Interviewer: The target is Scorpine-like-1 from Urodacus yaschenkoi: GWITEKKIQKVLDEKLPNGFIKGAAKAVVHKLAKSEYGCMMDISWNKDCQRHCQSTEQKDGICHGMKCKCGKPRSY

The starting minibinder is: PYSIDLYLLLDVFEEQIDQIIEEAKGGSESAVKQIEAVKEMGPEELAELLKEAVKEEVDEEILEYLEDIAAAIYNIAEYAQNLVEEAKANQ

Computed backbone of the complex, before any changes:
């Protein structure tokens, strides 16, 4: 995917203590790795979706939940 | 900035918040030790470890995500600590 989940998960396994915090951290990383271009957070995390849509379709990109959507009309 | 509001992350991961609450309110020695270990490391050290792992494979904006991920993990520990303290105050 767009991030190197396997390497990030290895760091979490090695550096965090076993238990519920490690479990939550790994779940967050897994969800981000499954997201389209980082879609799941505020506008500052939306920029990969915007870059993807601009480079592939010359359109604006907007996150709808975990999905990156291209094609909002420009002038409204 | 680097920080991610833990509340926003946990809105997306509802199942994780329930387990965090259950484990922290249990107040076990293991839960306290997990919290302490994460807080001692802090978000900056964790972010650097994550960045080092992927430094040759990522764009600059992905490095920003790693900082936000590290901050979220630290905020989970801080939230859990508050729950432990709250549970003790109600005993």
């Amino acid at each position: 995917g767009w991030i190197t989940e396997k390497k990030i998960q290895k760091v979490l396994d090695e550096k965090l203590p076993n238990g519920f915090i490690k479990g939550a951290a790994k779940a967050v990383v897994h969800k981000l790795a499954k997201s389209e271009y980082g879609c799941m957070m505020d506008i500052s995390w939306n920029k990969d979706c915007q870059r993807h849509c601009q480079s592939t379709e010359q359109k604006d990109g907007i996150c709808h939940g975990m999905k990156c959507k291209c094609g909002k009309p420009r002038s409204y | 900035p680097y920080s991610i509001d833990l509340y926003l992350l946990l809105d997306v991961f509802e199942e994780q918040i329930d387990q965090i609450i259950e484990e922290a309110k249990g107040g076990s020695e293991s839960a306290v030790k997990q919290i302490e270990a994460v807080k001692e490391m802090g978000p900056e050290e964790l972010a650097e470890l994550l960045k080092e792992a992927v430094k040759e494979e990522v764009d600059e904006e992905i490095l920003e995500y790693l900082e936000d991920i590290a901050a979220a993990i630290y905020n989970i520990a801080e939230y859990a600590q508050n729950l432990v303290e709250e549970a003790k105050a109600n005993q």

Designer: Every structure and binding outcome here is predicted, not measured.

Interviewer: The first candidate changes serine 3 to alanine, isoleucine 4 to lysine and isoleucine 76 to serine. Only the isoleucines reach the target, grazing its Met41, Ile21 and Ala24. What is the expected outcome?

Designer: Binding is likely much impaired, with no reliable pose. The isoleucines may support the binder's fold. The start remains our template, the best design so far.

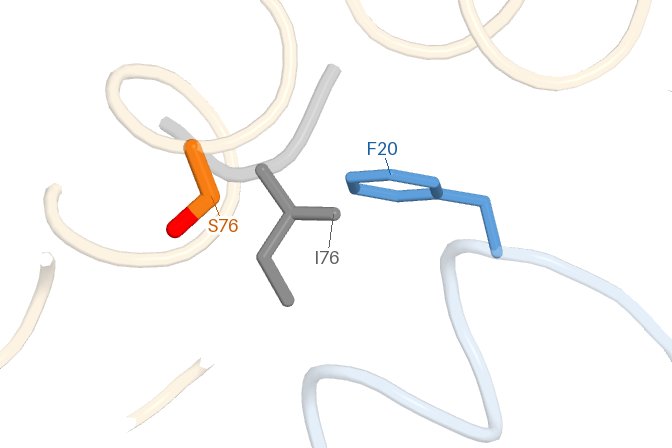
Isoleucine 76 to serine with target Phe20, showing the old side chain gray, the new orange and the target blue. Here and below, any dashes link polar atoms that lie close in one sampled model; the discussion ignores those that don't recur across predictions.

Interviewer: Take aspartate 11 to leucine, phenylalanine 13 to proline and leucine 50 to phenylalanine. Position 11 lacks steady contacts, 13 touches target Val28, Lys31 and Met40, and 50 touches Ile8 and Val11. Does association weaken or strengthen?

Designer: It is predicted to strengthen, making this the template. Leucine meets target Met40 and hydrogen-bonds through its backbone to Lys31, proline meets Ala27, and phenylalanine adds Leu12. A stiffer loop or fuller hydrophobic packing could explain it.

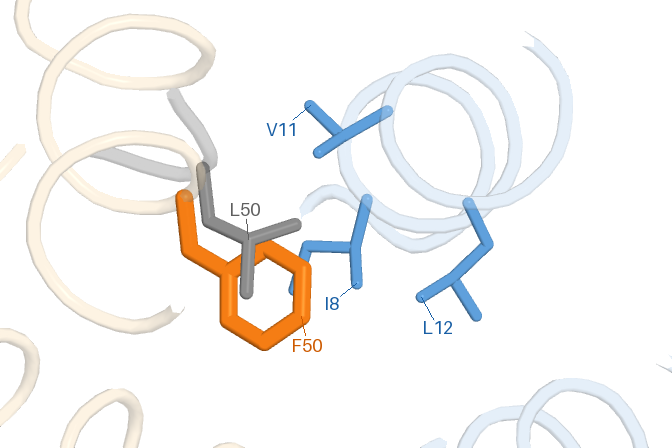
Leucine 50 to phenylalanine, with target Ile8, Val11 and Leu12.

Interviewer: Consider glutamine 34 to tryptophan, alanine 37 to serine, aspartate 59 to glutamine and aspartate 68 to serine. The first two touch target Pro17, with Gln34 also contacting Gly19 through Ile21 and hydrogen-bonding to Phe20's backbone. Does binding rise?

Designer: No, predicted binding falls sharply, without a dependable pose. Tryptophan may disrupt the glutamine's bond.

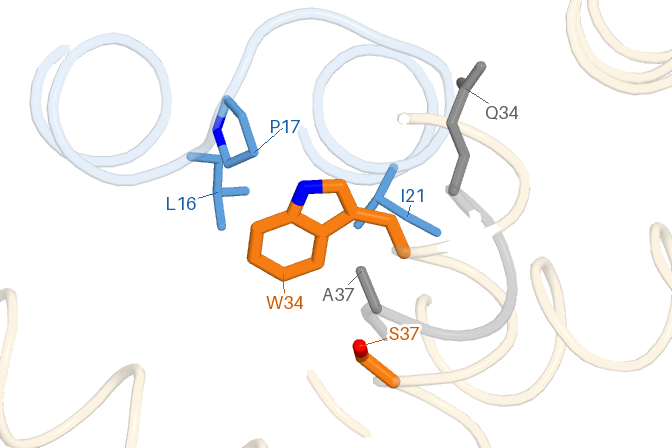
Glutamine 34 to tryptophan and alanine 37 to serine, with target Leu16, Pro17 and Ile21.

Interviewer: How would glutamine 16 to isoleucine, isoleucine 35 to tryptophan and alanine 53 to aspartate change engagement? The originals touch target Ala24 and Ala27, Phe20 and Ile21, and Lys7, respectively.

Designer: Modelled engagement weakens greatly, and placement becomes uncertain. Tryptophan may be too bulky beside target Phe20.

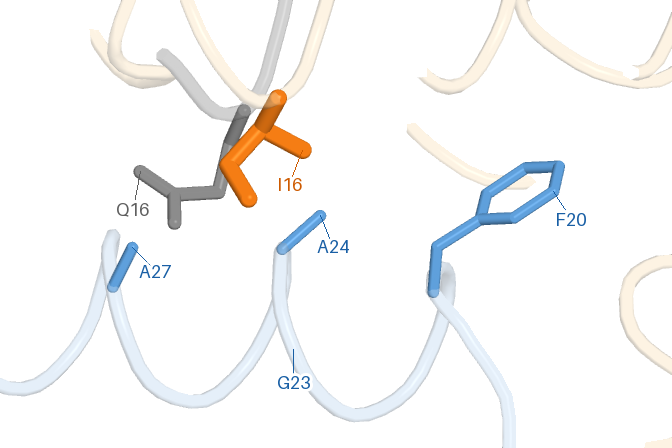
Glutamine 16 to isoleucine, with target Phe20, Gly23, Ala24 and Ala27.

Interviewer: Would glutamine 16 to histidine, lysine 33 to serine, phenylalanine 50 to leucine and leucine 83 to isoleucine strengthen the grip? Only 16 and 50 contact the target, at its two alanines and its Ile8 patch.

Designer: No, predicted binding stays roughly level. Histidine adds target Gly23, while binder Leu50 keeps only target Val11. The ring at 50 seems dispensable, though the template retains it.

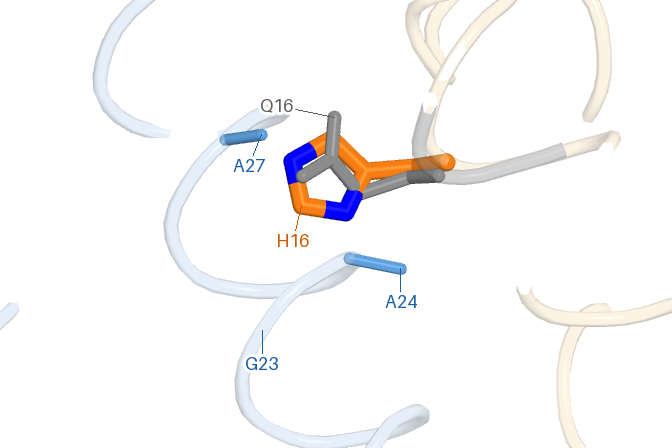
Glutamine 16 to histidine, with target Gly23, Ala24 and Ala27.

Interviewer: What is expected from leucine 11 to aspartate, phenylalanine 50 to leucine and glutamate 78 to aspartate? Position 11 holds target Lys31 and Met40, 50 covers the Ile8 patch, and 78 has no partner.

Designer: Likely comparable binding. Binder Asp11 meets target Met41, and position 50 loses target Leu12. Two earlier substitutions revert harmlessly, suggesting that binder Pro13 underlies that gain.

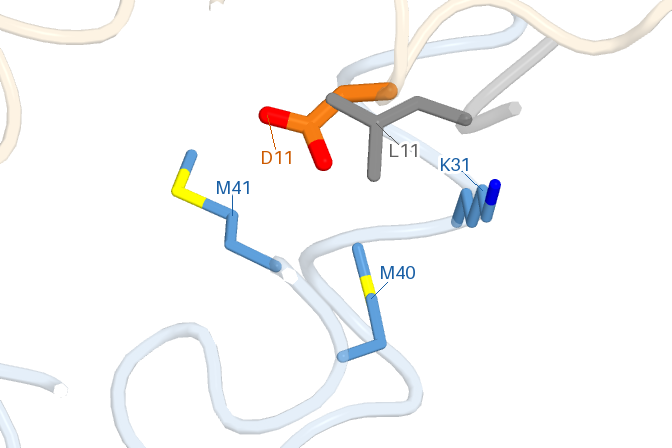
Leucine 11 to aspartate, with target Lys31, Met40 and Met41.

Interviewer: Now leucine 11 to aspartate, proline 13 to tyrosine, glutamine 34 to lysine and phenylalanine 50 to valine. Their target contacts include Met40, Ala27, Phe20 and Ile8, respectively. Weaker or stronger association?

Designer: Far weaker in the prediction, with no trustworthy pose. Since aspartate is tolerated at 11, suspicion falls on the other three.

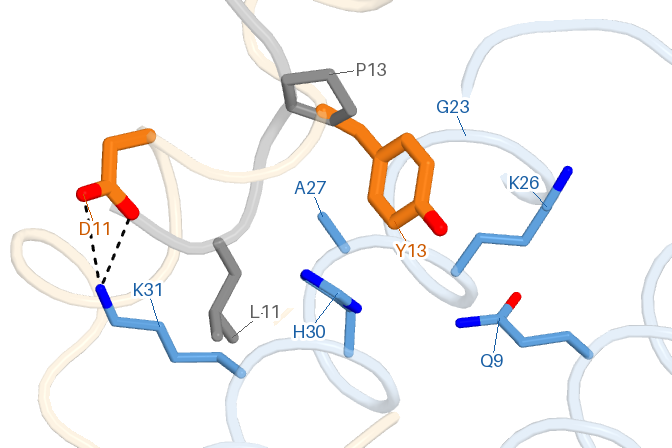
Proline 13 to tyrosine and leucine 11 to aspartate, with target Ala27, His30 and Lys31.

Interviewer: Do glutamine 19 to glutamate, glutamate 64 to glycine and tyrosine 65 to lysine raise binding? Position 19 brushes target Phe20, 64 salt-bridges Lys47, and 65 touches Trp2 and Gly38.

Designer: They don't; computed binding is flat. Glutamate rests against target Phe20 and lysine hydrogen-bonds to Leu32's backbone, perhaps offsetting lost salt bridges to Lys47 and Arg51.

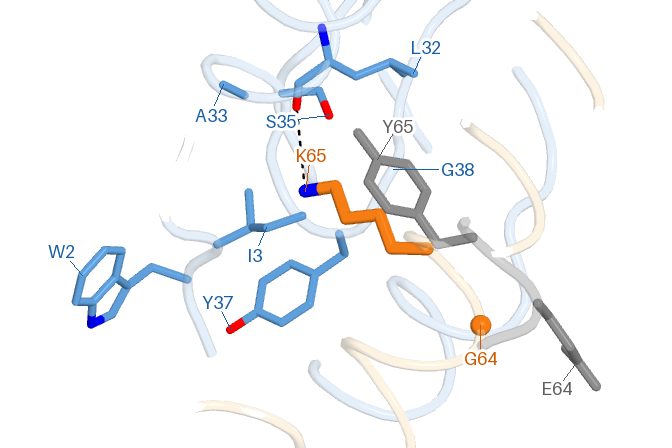
Tyrosine 65 to lysine and glutamate 64 to glycine, with target Trp2, Leu32 and Gly38.

Interviewer: Take glutamate 61 to leucine, tyrosine 65 to histidine, isoleucine 73 to tryptophan and isoleucine 76 to tryptophan. The glutamate pairs with target Arg51, the tyrosine touches Trp2, and the isoleucines cover Leu12, Ala24 and Ala25. How does engagement change?

Designer: It is predicted to weaken severely, leaving no clear docking. Two tryptophans probably overcrowd the closely packed helices.

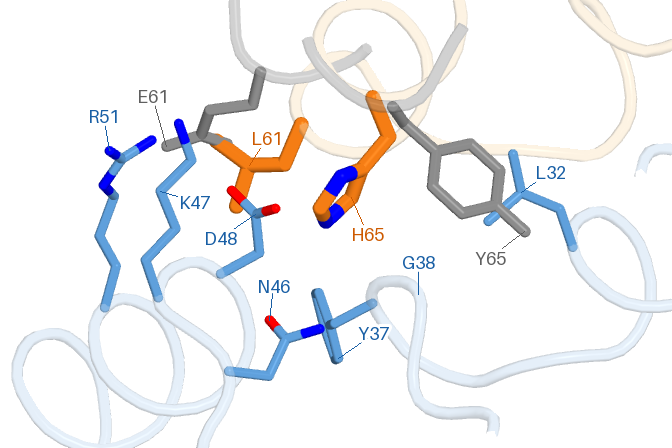
Tyrosine 65 to histidine and glutamate 61 to leucine, with target Gly38, Asp48 and Arg51.

Interviewer: Would isoleucine 35 to tyrosine, valine 54 to asparagine and isoleucine 76 to aspartate tighten the grip? The originals meet target Phe20 and Ile21, Thr4 and Lys7, and Ala24.

Designer: No, the modelled grip is far weaker and the pose unresolved. Burying polar or charged groups against nonpolar surfaces may be the cost.

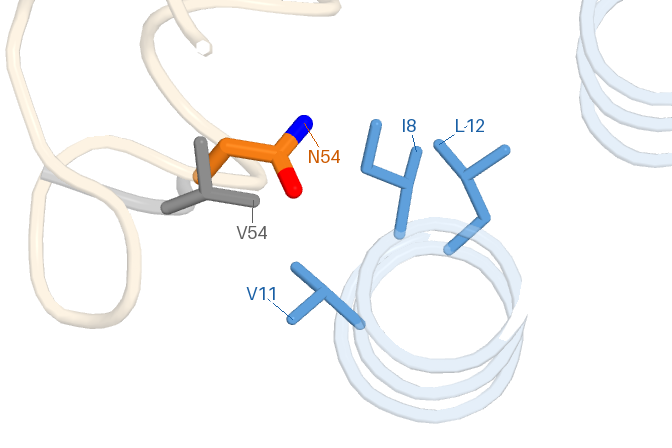
Valine 54 to asparagine, with target Ile8, Val11 and Leu12.

Interviewer: What should follow from leucine 11 to aspartate, glutamine 16 to lysine, phenylalanine 50 to leucine and glutamate 78 to aspartate? The first three have target contacts including Met40, Ala24 and Ile8.

Designer: Predicted binding comparable to the template's. Lysine adds target Gly23, and position 50 loses Leu12. Binder Asp11 preserves the bond to target Lys31, plausibly because a backbone bond needs no particular side chain.

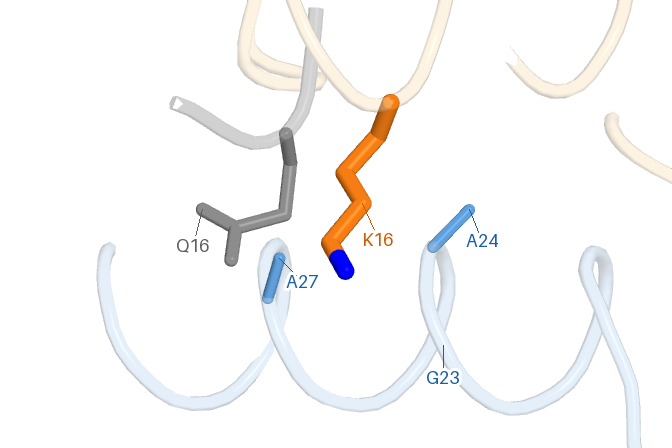
Glutamine 16 to lysine, with target Gly23, Ala24 and Ala27.

Interviewer: Do alanine 37 to valine, valine 54 to tyrosine and glutamate 61 to arginine weaken or strengthen association? Position 37 touches target Pro17, 54 meets Thr4 and Lys7, and 61 pairs with Arg51 near Asp48.

Designer: Neither, by prediction. Valine keeps target Pro17, while tyrosine adds Ile3, Ile8 and a bond to Thr4's backbone. Arginine pairs with target Asp48 but approaches Arg51, apparently trading one repulsion for another. Why the extra contacts bring nothing is unclear.

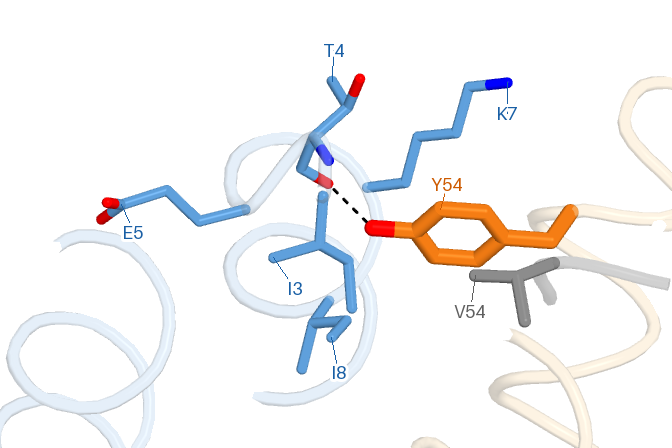
Valine 54 to tyrosine, with target Ile3, Thr4, Lys7 and Ile8.

Interviewer: Say whether tyrosine 7 to leucine, glutamine 34 to isoleucine and valine 54 to isoleucine raise binding. The originals contact target Met41, the Phe20 region, and Thr4 and Lys7.

Designer: They don't; expected binding drops steeply, with no settled pose. Isoleucine's side chain cannot hydrogen-bond. Every candidate replacing binder Gln34 fares badly, although none changes it alone.

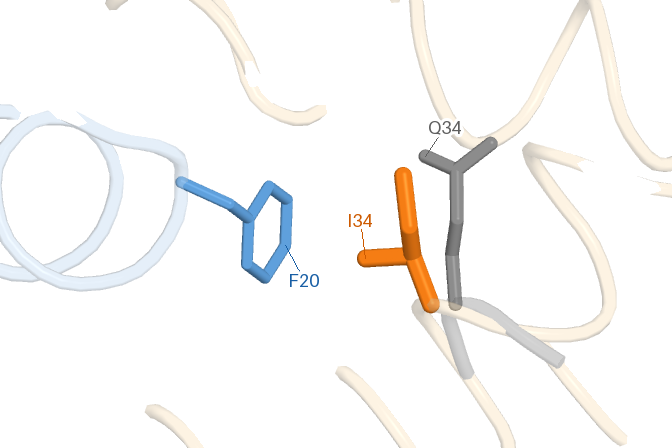
Glutamine 34 to isoleucine, with target Phe20.

Interviewer: How would glutamine 16 to histidine, glutamine 19 to glutamate, alanine 37 to phenylalanine and tyrosine 65 to lysine change engagement? These sit by target Ala24, Phe20, Pro17 and Trp2, respectively.

Designer: Modelled engagement strengthens, and this becomes the template. Histidine adds target Gly23, glutamate leans on Phe20, phenylalanine spans Leu16 and Pro17, and lysine salt-bridges Asp48. Only the phenylalanine is absent from earlier neutral candidates, so its wider nonpolar coverage may matter, alone or in combination.

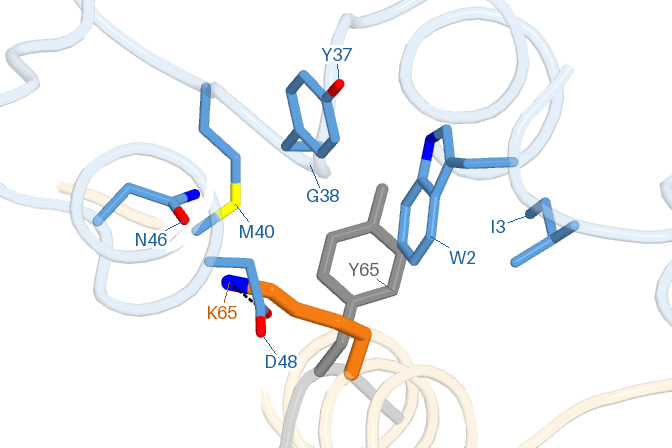
Tyrosine 65 to lysine, with target Trp2, Tyr37 and Asp48.

Interviewer: Would glutamate 40 to serine, valine 58 to alanine, glutamate 78 to aspartate and leucine 83 to isoleucine strengthen the grip? None steadily touches the target.

Designer: No, computed binding hardly moves, probably because the replacements also stay outside the interface.

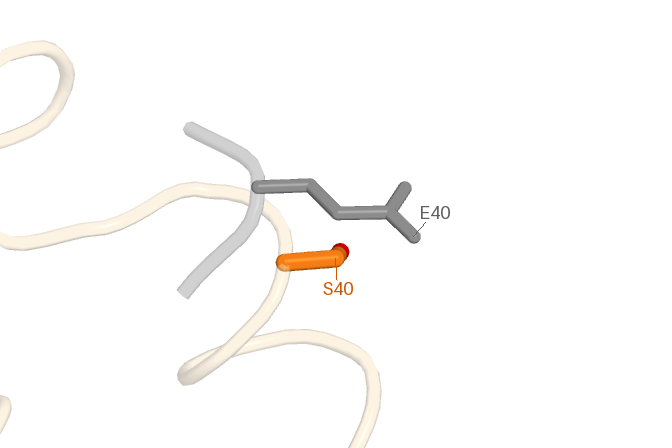
Glutamate 40 to serine, with no target residue near enough to draw.

Interviewer: What is expected from aspartate 59 to serine, isoleucine 62 to leucine and glutamate 78 to aspartate? Only the isoleucine contacts the target, at Trp2.

Designer: Likely a slight improvement, so all three enter the template. Leucine keeps target Trp2, and binder Lys65 gains a hydrogen bond to target Tyr37's backbone. Other contacts disappear, leaving the cause uncertain.

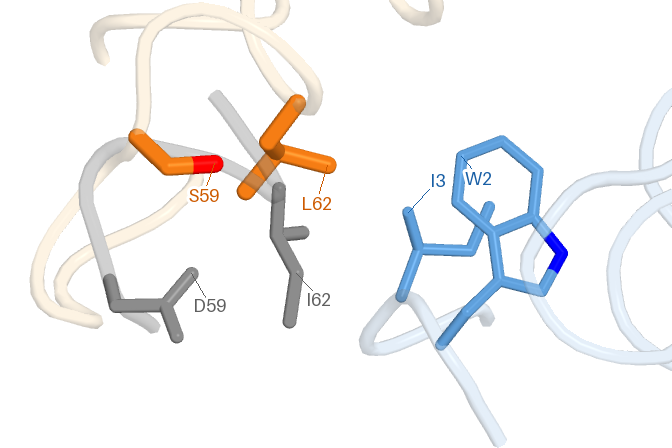
Isoleucine 62 to leucine and aspartate 59 to serine, with target Trp2 and Ile3.

Interviewer: Which design is best overall?

Designer: This latest template, predicted to bind far better than the start, with moderate confidence in its interface: PYSIDLYLLLLVPEEHIDEIIEEAKGGSESAVKQIEFVKEMGPEELAELFKEAVKEEVSEELLEKLEDIAAAIYNIADYAQNLVEEAKANQ

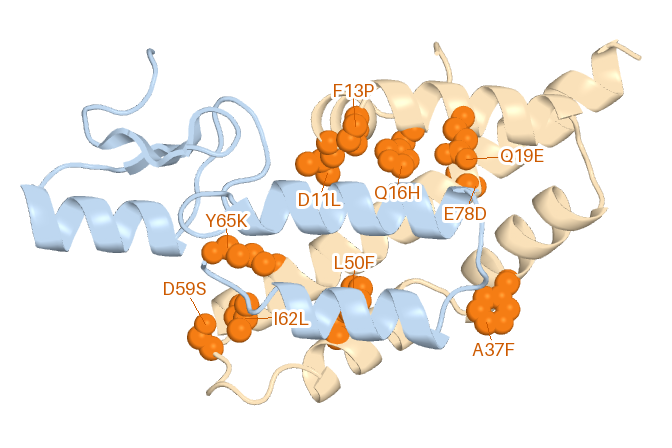
The final complex, with the target pale blue, the binder pale orange and side chains differing from the start as orange spheres.

Interviewer: What does this target want from a binder?

Designer: The predictions favor surrounding target Phe20 with binder Ile20, Ala31, Ile35 and Ala80, while Gln34 bonds to its backbone. On the binder, they also favor proline at 13, phenylalanine at 37, leucine or phenylalanine at 50, and isoleucines at 69, 73 and 76 along the target helix. Binder Leu62 and Lys65 cover target Trp2, while binder Glu61 and Lys65 complement target Arg51 and Asp48.

Because substitutions come in groups, individual preferences remain inferences. The predictions argue against replacing binder Gln34, crowding 35, 73 or 76 with large aromatics, or making 76 polar.